Client: The target is a peptidyl-prolyl cis-trans isomerase from Bacteroidia: MLGMLPLLLLINACSSDDPDERAIRDREKILEYLEENDLDYYELESGVFIVIEEEGTGSNPNENSTVRMSYQGYLLNGEMFDSATNVNIFLPNTVRGFRKGVVEFKRGGNGIILIPSALGYGTTGTGTVPRNSVLIFHVEIIDFT

The starting minibinder is: DEEIDKNLLKVLEQILEEDPEAKKAFDNMSDEDKAKFKKLFIMYVKNTGNLPMLKRIIEELEELFKGDPEAFELFLKFLIKNFAPSAFFQ

Predicted starting complex, target first:
Amino acid sequence: MLGMLPLLLLINACSSDDPDERAIRDREKILEYLEENDLDYYELESGVFIVIEEEGTGSNPNENSTVRMSYQGYLLNGEMFDSATNVNIFLPNTVRGFRKGVVEFKRGGNGIILIPSALGYGTTGTGTVPRNSVLIFHVEIIDFT
Amino acid sequence: DEEIDKNLLKVLEQILEEDPEAKKAFDNMSDEDKAKFKKLFIMYVKNTGNLPMLKRIIEELEELFKGDPEAFELFLKFLIKNFAPSAFFQ
């Protein structure tokens, strides 16, 4: 009996599909990205990371806003999966991490939103975004309502 | 939700002011047709990224402008220009 316990613990410790372990791995990948690019950032309670490049002015949008913006979305490997210039985005339609990040920017501001997979497209992904993908959005906020 | 819809109608007013051709066409509509278009606009925005639902909304837009295919085409282009269907959404 005692000889079997260490093996069972090893089997359980090797599980890679644990959501908590995935969140830790995603956070480590984001921190590595931020360090490699020498970026100043802050982490939201949700686990989304924000890089402010230009602060902007005035107030911030909220998660129910429609935001006029430009964006480019990247995977960690540098592959762009989406982009748009000067479009209106109804934030309630977006993945959770995106709208939690966009509300950190003021009118006229720009920067980067880094999203762990659970707040992006999760374990399902999309046709162009693999499952368990960290998302990186470069954003420019033009205006909002 | 009433507050979200009110804000979306404010967005509609703003993007119409940016598009003189769409603004002129909208202003020439009856009050009844304006109300129908406003409802379709809200439905369109809330369903970007849901192609089956967008198809149904576009069919209702075409019915609203039956007899005026130029107006239908103008407003369809207006919606897509301002709120493109996107795989980025759910």

Consultant: Every structure and binding effect discussed here is computed, not measured.

Client: What do K46D and F89M do? Binder Lys46 rests on target Phe90, and binder Phe89 on target Asn93 and Thr94.

Consultant: The pair is predicted to diminish binding. Asp46 only grazes the target, while Met89 keeps Thr94 and hydrogen-bonds through its backbone to target Tyr121. Aspartate may be too short and polar to cover Phe90, though either edit could be responsible.

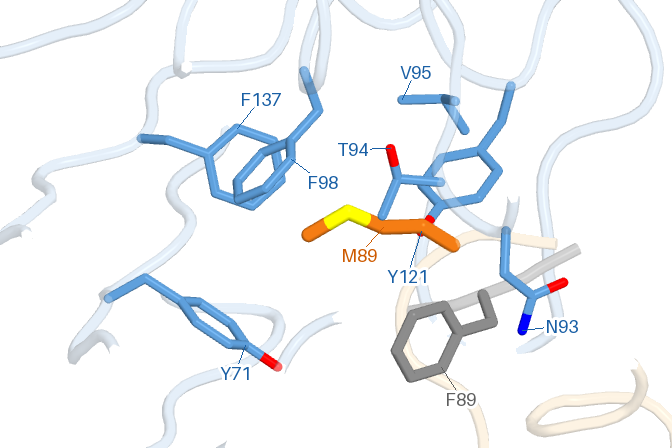
Binder edit F89M near target Asn93, Thr94 and Tyr121, with the old side chain gray, the new one orange and target residues blue. Dashes in these pictures mark polar contacts in a single prediction; the text follows the consensus of the predictions, so the two can differ.

Client: And F88P? Binder loop residue Phe88 sits among target Tyr71, Thr94, Phe98 and Phe137, its backbone bonded to Tyr121.

Consultant: It comes out ahead in the prediction and becomes the current lead. Pro88 keeps that packing and trades the Tyr121 hydrogen bond for one between its backbone and that of target Val95. This aromatic pocket plausibly suits a compact, nonpolar ring, which also stiffens the loop.

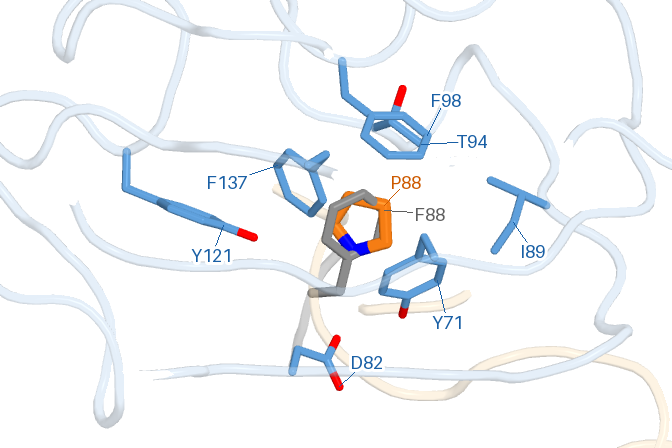
F88P among target Tyr71, Phe98 and Phe137.

Client: What about T48N, in the loop after binder helix 3? Thr48 has a backbone hydrogen bond with target Asn93.

Consultant: The prediction is essentially unchanged, so Thr48 stays. Asn48 preserves the bond, suggesting that either small polar residue fits.

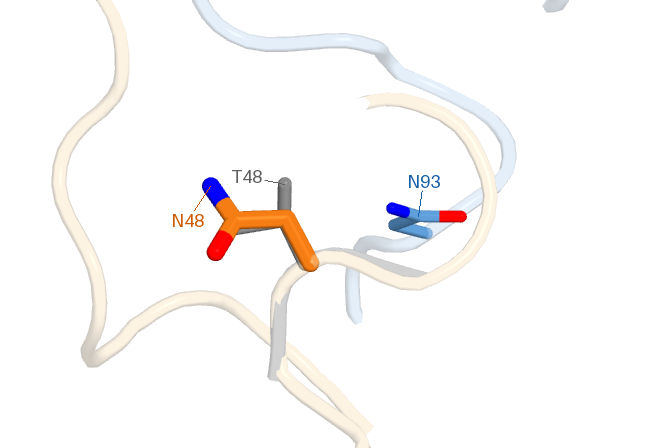
T48N beside target Asn93.

Client: How do L8I and A84P fare? Leu8 in binder helix 1 touches target Phe90, and loop residue Ala84 touches target Val87.

Consultant: This variant is a better predicted binder, and both edits join the current lead. Ile8 and Pro84 keep the same partners, and binder Phe83 regains contact with target Thr66. Proline may steady the loop, but its share cannot be separated from isoleucine's.

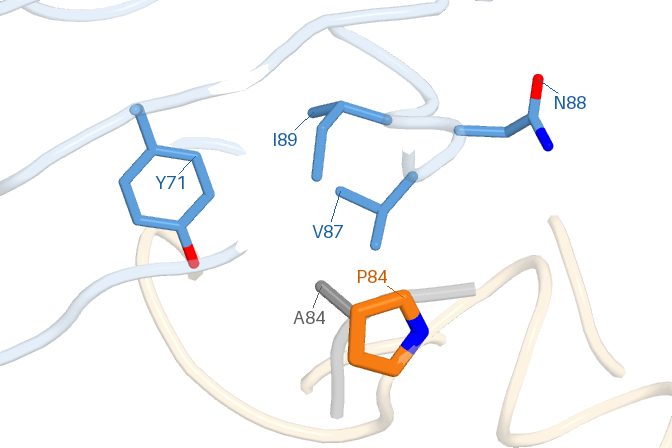
A84P beside target Val87.

Client: Consider I4L with V11L in binder helix 1. Ile4 meets target Asn64 and Phe90, and Val11 meets Thr66 and Thr145.

Consultant: Together they are computed to be unfavorable. Leu4 keeps its partners, but Leu11 exchanges Thr145 for target Asn88, and binder Ile8 loses Phe90. The altered shapes may shift the helix.

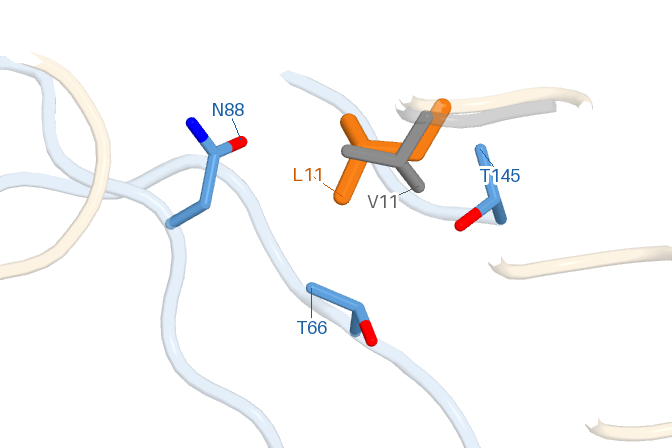
V11L near target Thr66, Asn88 and Thr145.

Client: What of N47L and F83L? Binder Asn47 brushes target Asn93, and binder Phe83 lies against target Thr66 and Asn88.

Consultant: That is a far poorer predicted binder. No reliable bound arrangement emerges, so I cannot describe new contacts or assign the blame.

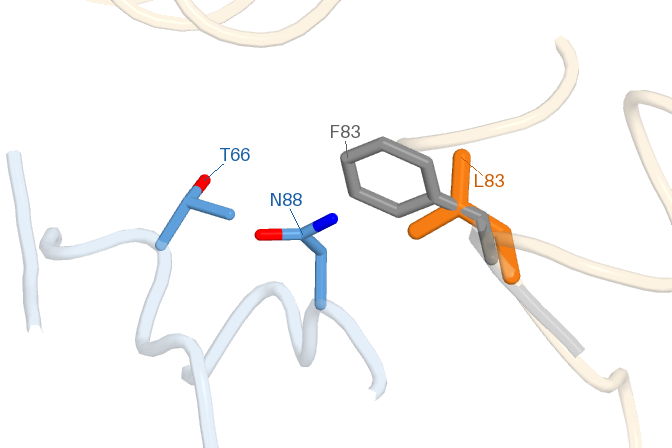
F83L near target Thr66 and Asn88.

Client: And K46N with T48Y? Binder Lys46 covers target Phe90, and both old residues hydrogen-bond to target Asn93.

Consultant: They come out far behind in the prediction. Asn46 still touches Phe90 and Tyr48 bonds to its backbone, but binder positions 45, 46 and 48 all lose their bonds to Asn93. Dismantling that network is the likely cost.

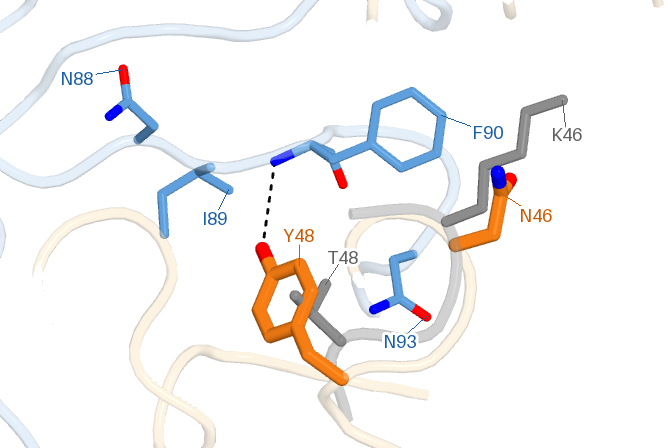
K46N and T48Y near target Phe90 and Asn93.

Client: How about K10Q and P88I? Binder Lys10 has no persistent contact, while Pro88 occupies the aromatic pocket and bonds to target Val95.

Consultant: The variant is level by the score and is not kept. Gln10 skims target Thr145. Ile88 retains the pocket and the Val95 bond, adding target Ile89, Thr94 and Tyr121. The pocket apparently accepts an aliphatic chain too.

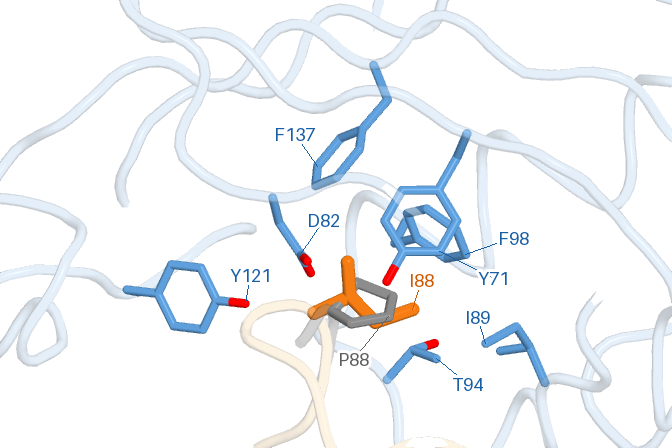
P88I among target Tyr71, Ile89, Phe98 and Phe137.

Client: And A87M with P88L? Besides Pro88 in the pocket, this replaces binder Ala87, which touches target Asp82 and has a backbone bond to Tyr71.

Consultant: Predicted binding is about the same, so the current lead stands. Leu88 sits much as isoleucine does, and Met87 reaches target Phe81 and Thr128, with a backbone bond to Tyr121. Extra contacts need not bring a gain.

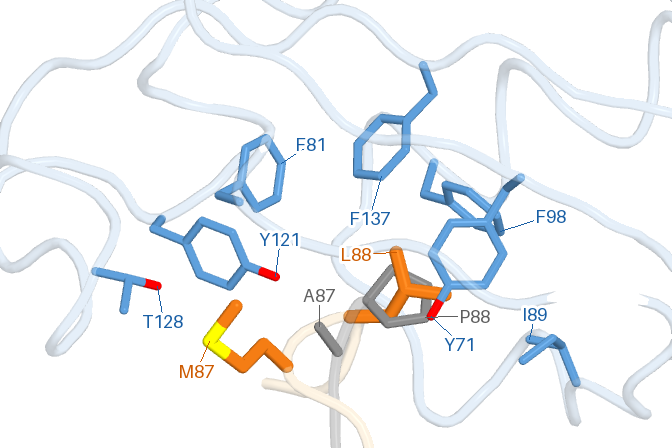
A87M and P88L near target Tyr71, Phe81, Phe98 and Thr128.

Client: What happens with V11R and Q90H? Binder Val11 touches target Thr66 and Thr145, and binder Gln90 pairs backbones with target Asn93.

Consultant: The result is inferior by the score. His90 keeps that pairing and touches target Val95. Arg11 leaves both threonines, bonds to target Asn88 and approaches target Arg68, so lost packing and charge repulsion may both contribute.

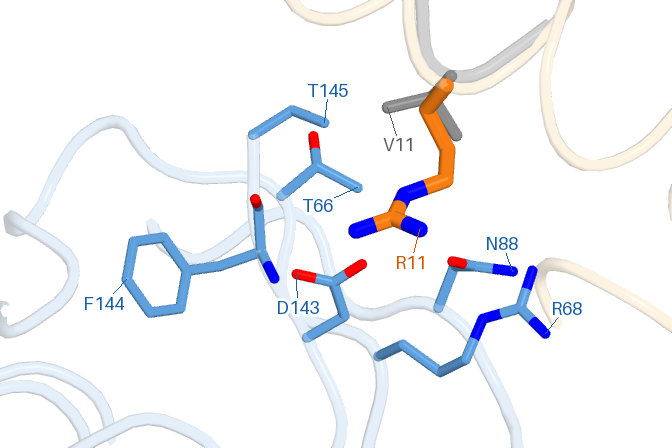
V11R near target Thr66, Arg68 and Asn88.

Client: What about M29L and A87G? Binder Met29 has no lasting target contact, and Ala87 meets target Tyr71 and Asp82.

Consultant: They are predicted to boost binding greatly, and both enter the current lead. Gly87 makes a backbone hydrogen bond with target Tyr121, while Leu29 stays off the interface. Glycine may let the loop bend more comfortably beside Pro88, though Leu29 could help through the binder's fold.

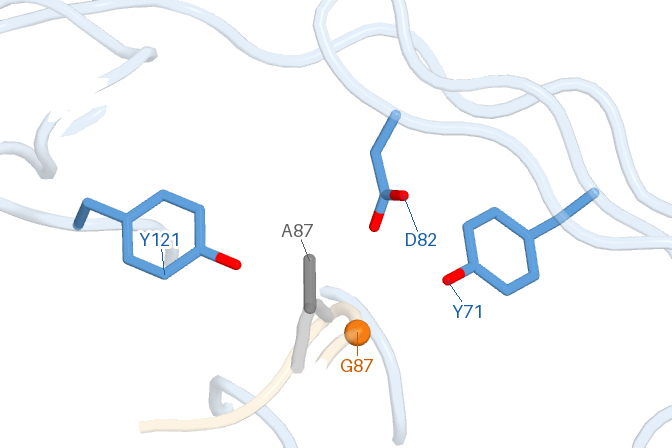
A87G near target Tyr71, Asp82 and Tyr121.

Client: And G87M with F89H? Binder Gly87 has that Tyr121 bond, and Phe89 lies on target Ile89, Asn93 and Thr94.

Consultant: The combination is computed to be strongly unfavorable. Met87 spreads across target Phe81, Asp82, Tyr121, Thr126 and Val129, but His89 loses Ile89 and Thr94. Methionine is tolerated alongside Leu88, so the cause may be giving up glycine's advantage, the more polar ring at 89, or both.

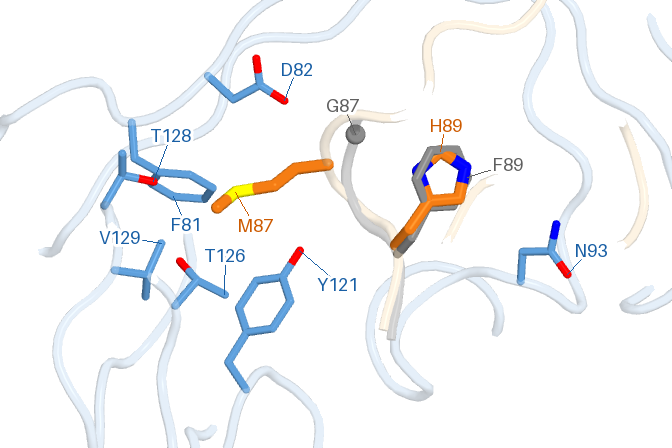
G87M and F89H near target Phe81, Asp82, Asn93 and Tyr121.

Client: What does I8Y do alone? Binder Ile8 leans on target Phe90.

Consultant: It is predicted to diminish binding sharply. Tyr8 still meets Phe90, but binder Ile4 loses target Asn64 and Phe90, and binder Asn7 loses Thr145. The bulky ring probably pries helix 1 away.

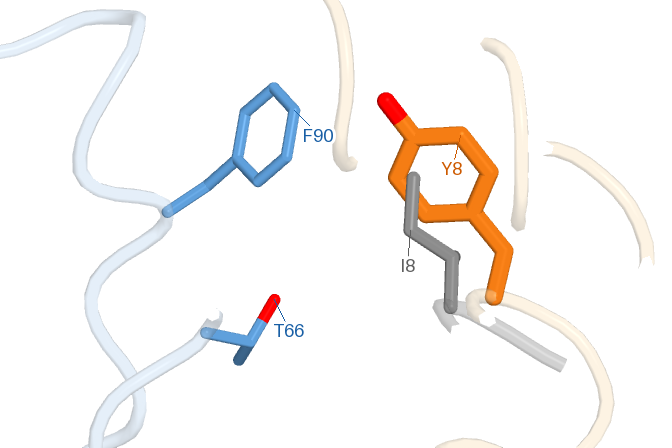
I8Y near target Thr66 and Phe90.

Client: And A22V with D27E in binder helix 2, where neither old residue consistently touches the target?

Consultant: The prediction hardly moves, and neither is adopted. Both new residues also stay clear of the target, which probably explains it.

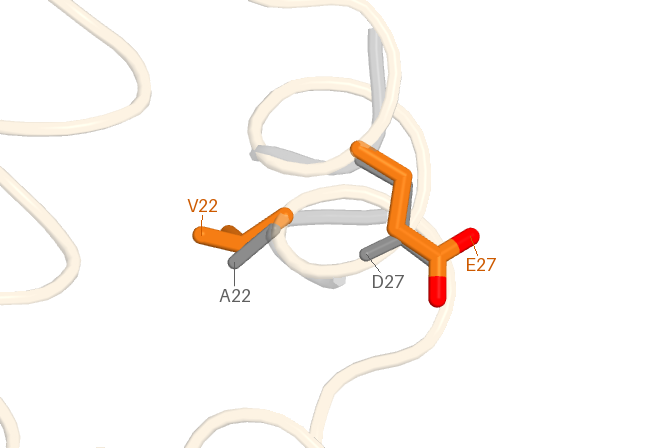
A22V and D27E, with no target residue near enough to draw.

Client: How do G87N and F89L fare? They replace the binder glycine bonded to target Tyr121 and the ring on target Ile89, Asn93 and Thr94.

Consultant: They make a poorer predicted binder. Leu89 takes over the pocket and the Val95 bond, Pro88 moves toward target Phe81 and Asp82, and Asn87 has no stable partner. The loop seems to slip by one residue, and binder Lys46 and Thr48 lose backbone bonds to Asn93.

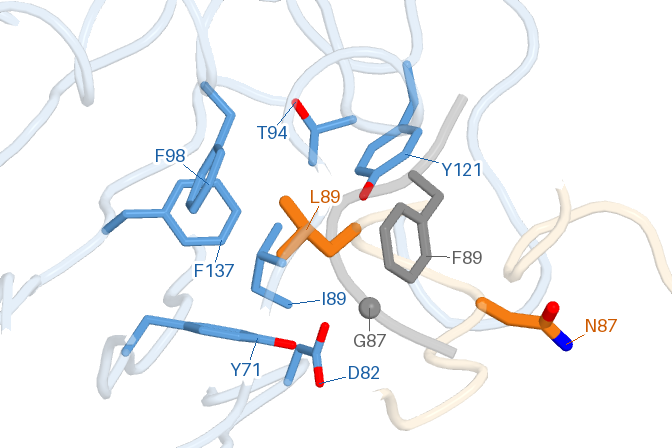
F89L and G87N near target Tyr71, Phe98, Tyr121 and Phe137.

Client: What of V11Q and N82E? Binder Val11 sits on target Thr66 and Thr145, and Asn82 in binder helix 5 has backbone bonds with target Asn88.

Consultant: The variant comes out behind in the prediction. Gln11 keeps its packing and adds hydrogen bonds to Asn88 and Thr145, while Glu82 keeps its bonds and forms a salt bridge with target Arg68. The contacts do not explain the decline, though stripping water from polar groups can be costly.

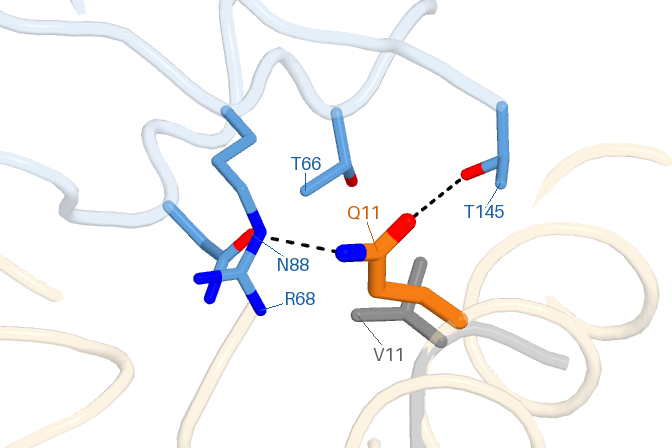
V11Q near target Thr66, Asn88 and Thr145.

Client: And N7H with G87N? Binder Asn7 touches target Thr145, and Gly87 bonds to target Tyr121.

Consultant: That is far inferior by the score. His7 keeps Thr145, but binder Lys10 loses it, and Asn87 only grazes target Tyr71, Asp82 and Tyr121. Losing glycine's flexibility is a plausible cause, though not an isolated one.

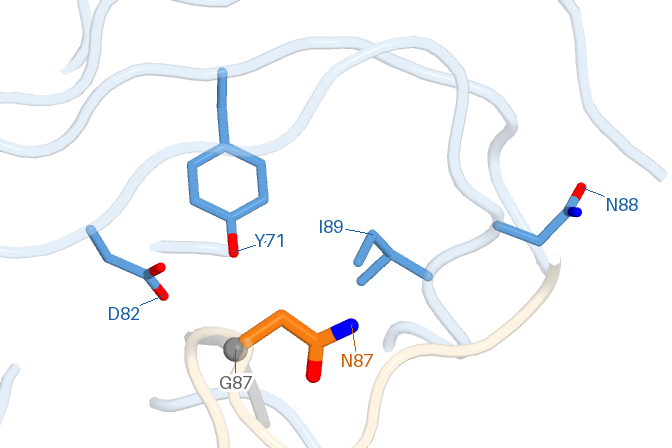
G87N near target Tyr71 and Asp82.

Client: Which design is best overall?

Consultant: The one carrying L8I, M29L, A84P, A87G and F88P, a far better predicted binder than the start, with a confidently modelled interface: DEEIDKNILKVLEQILEEDPEAKKAFDNLSDEDKAKFKKLFIMYVKNTGNLPMLKRIIEELEELFKGDPEAFELFLKFLIKNFPPSGPFQ

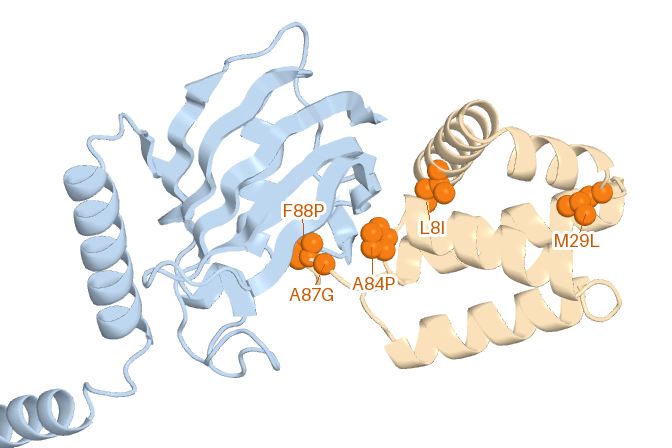
The final complex, with the target pale blue, the binder pale orange and side chains changed from the start as orange spheres.

Client: What does this target want from a binder?

Consultant: The predictions favor a compact nonpolar residue at binder position 88, in the pocket of target Tyr71, Phe98 and Phe137. Proline beats phenylalanine, and isoleucine or leucine appears comparable to proline. Around it they favor Pro84, Gly87 and Phe89, though each is judged only in paired edits.

They also favor modest aliphatic residues on helix 1, with Ile4 and Ile8 on target Phe90 and Val11 on Thr66 and Thr145. Binder Val45, Lys46 and a small polar residue at 48 hold target Asn93, binder Asn82 and Phe83 engage target Asn88, and binder Glu18 pairs with target Arg68. The predictions argue against a bulky ring at 8 and, less directly, against larger residues at 11, replacing Gly87 or Phe89, and disrupting the bonds to Asn93.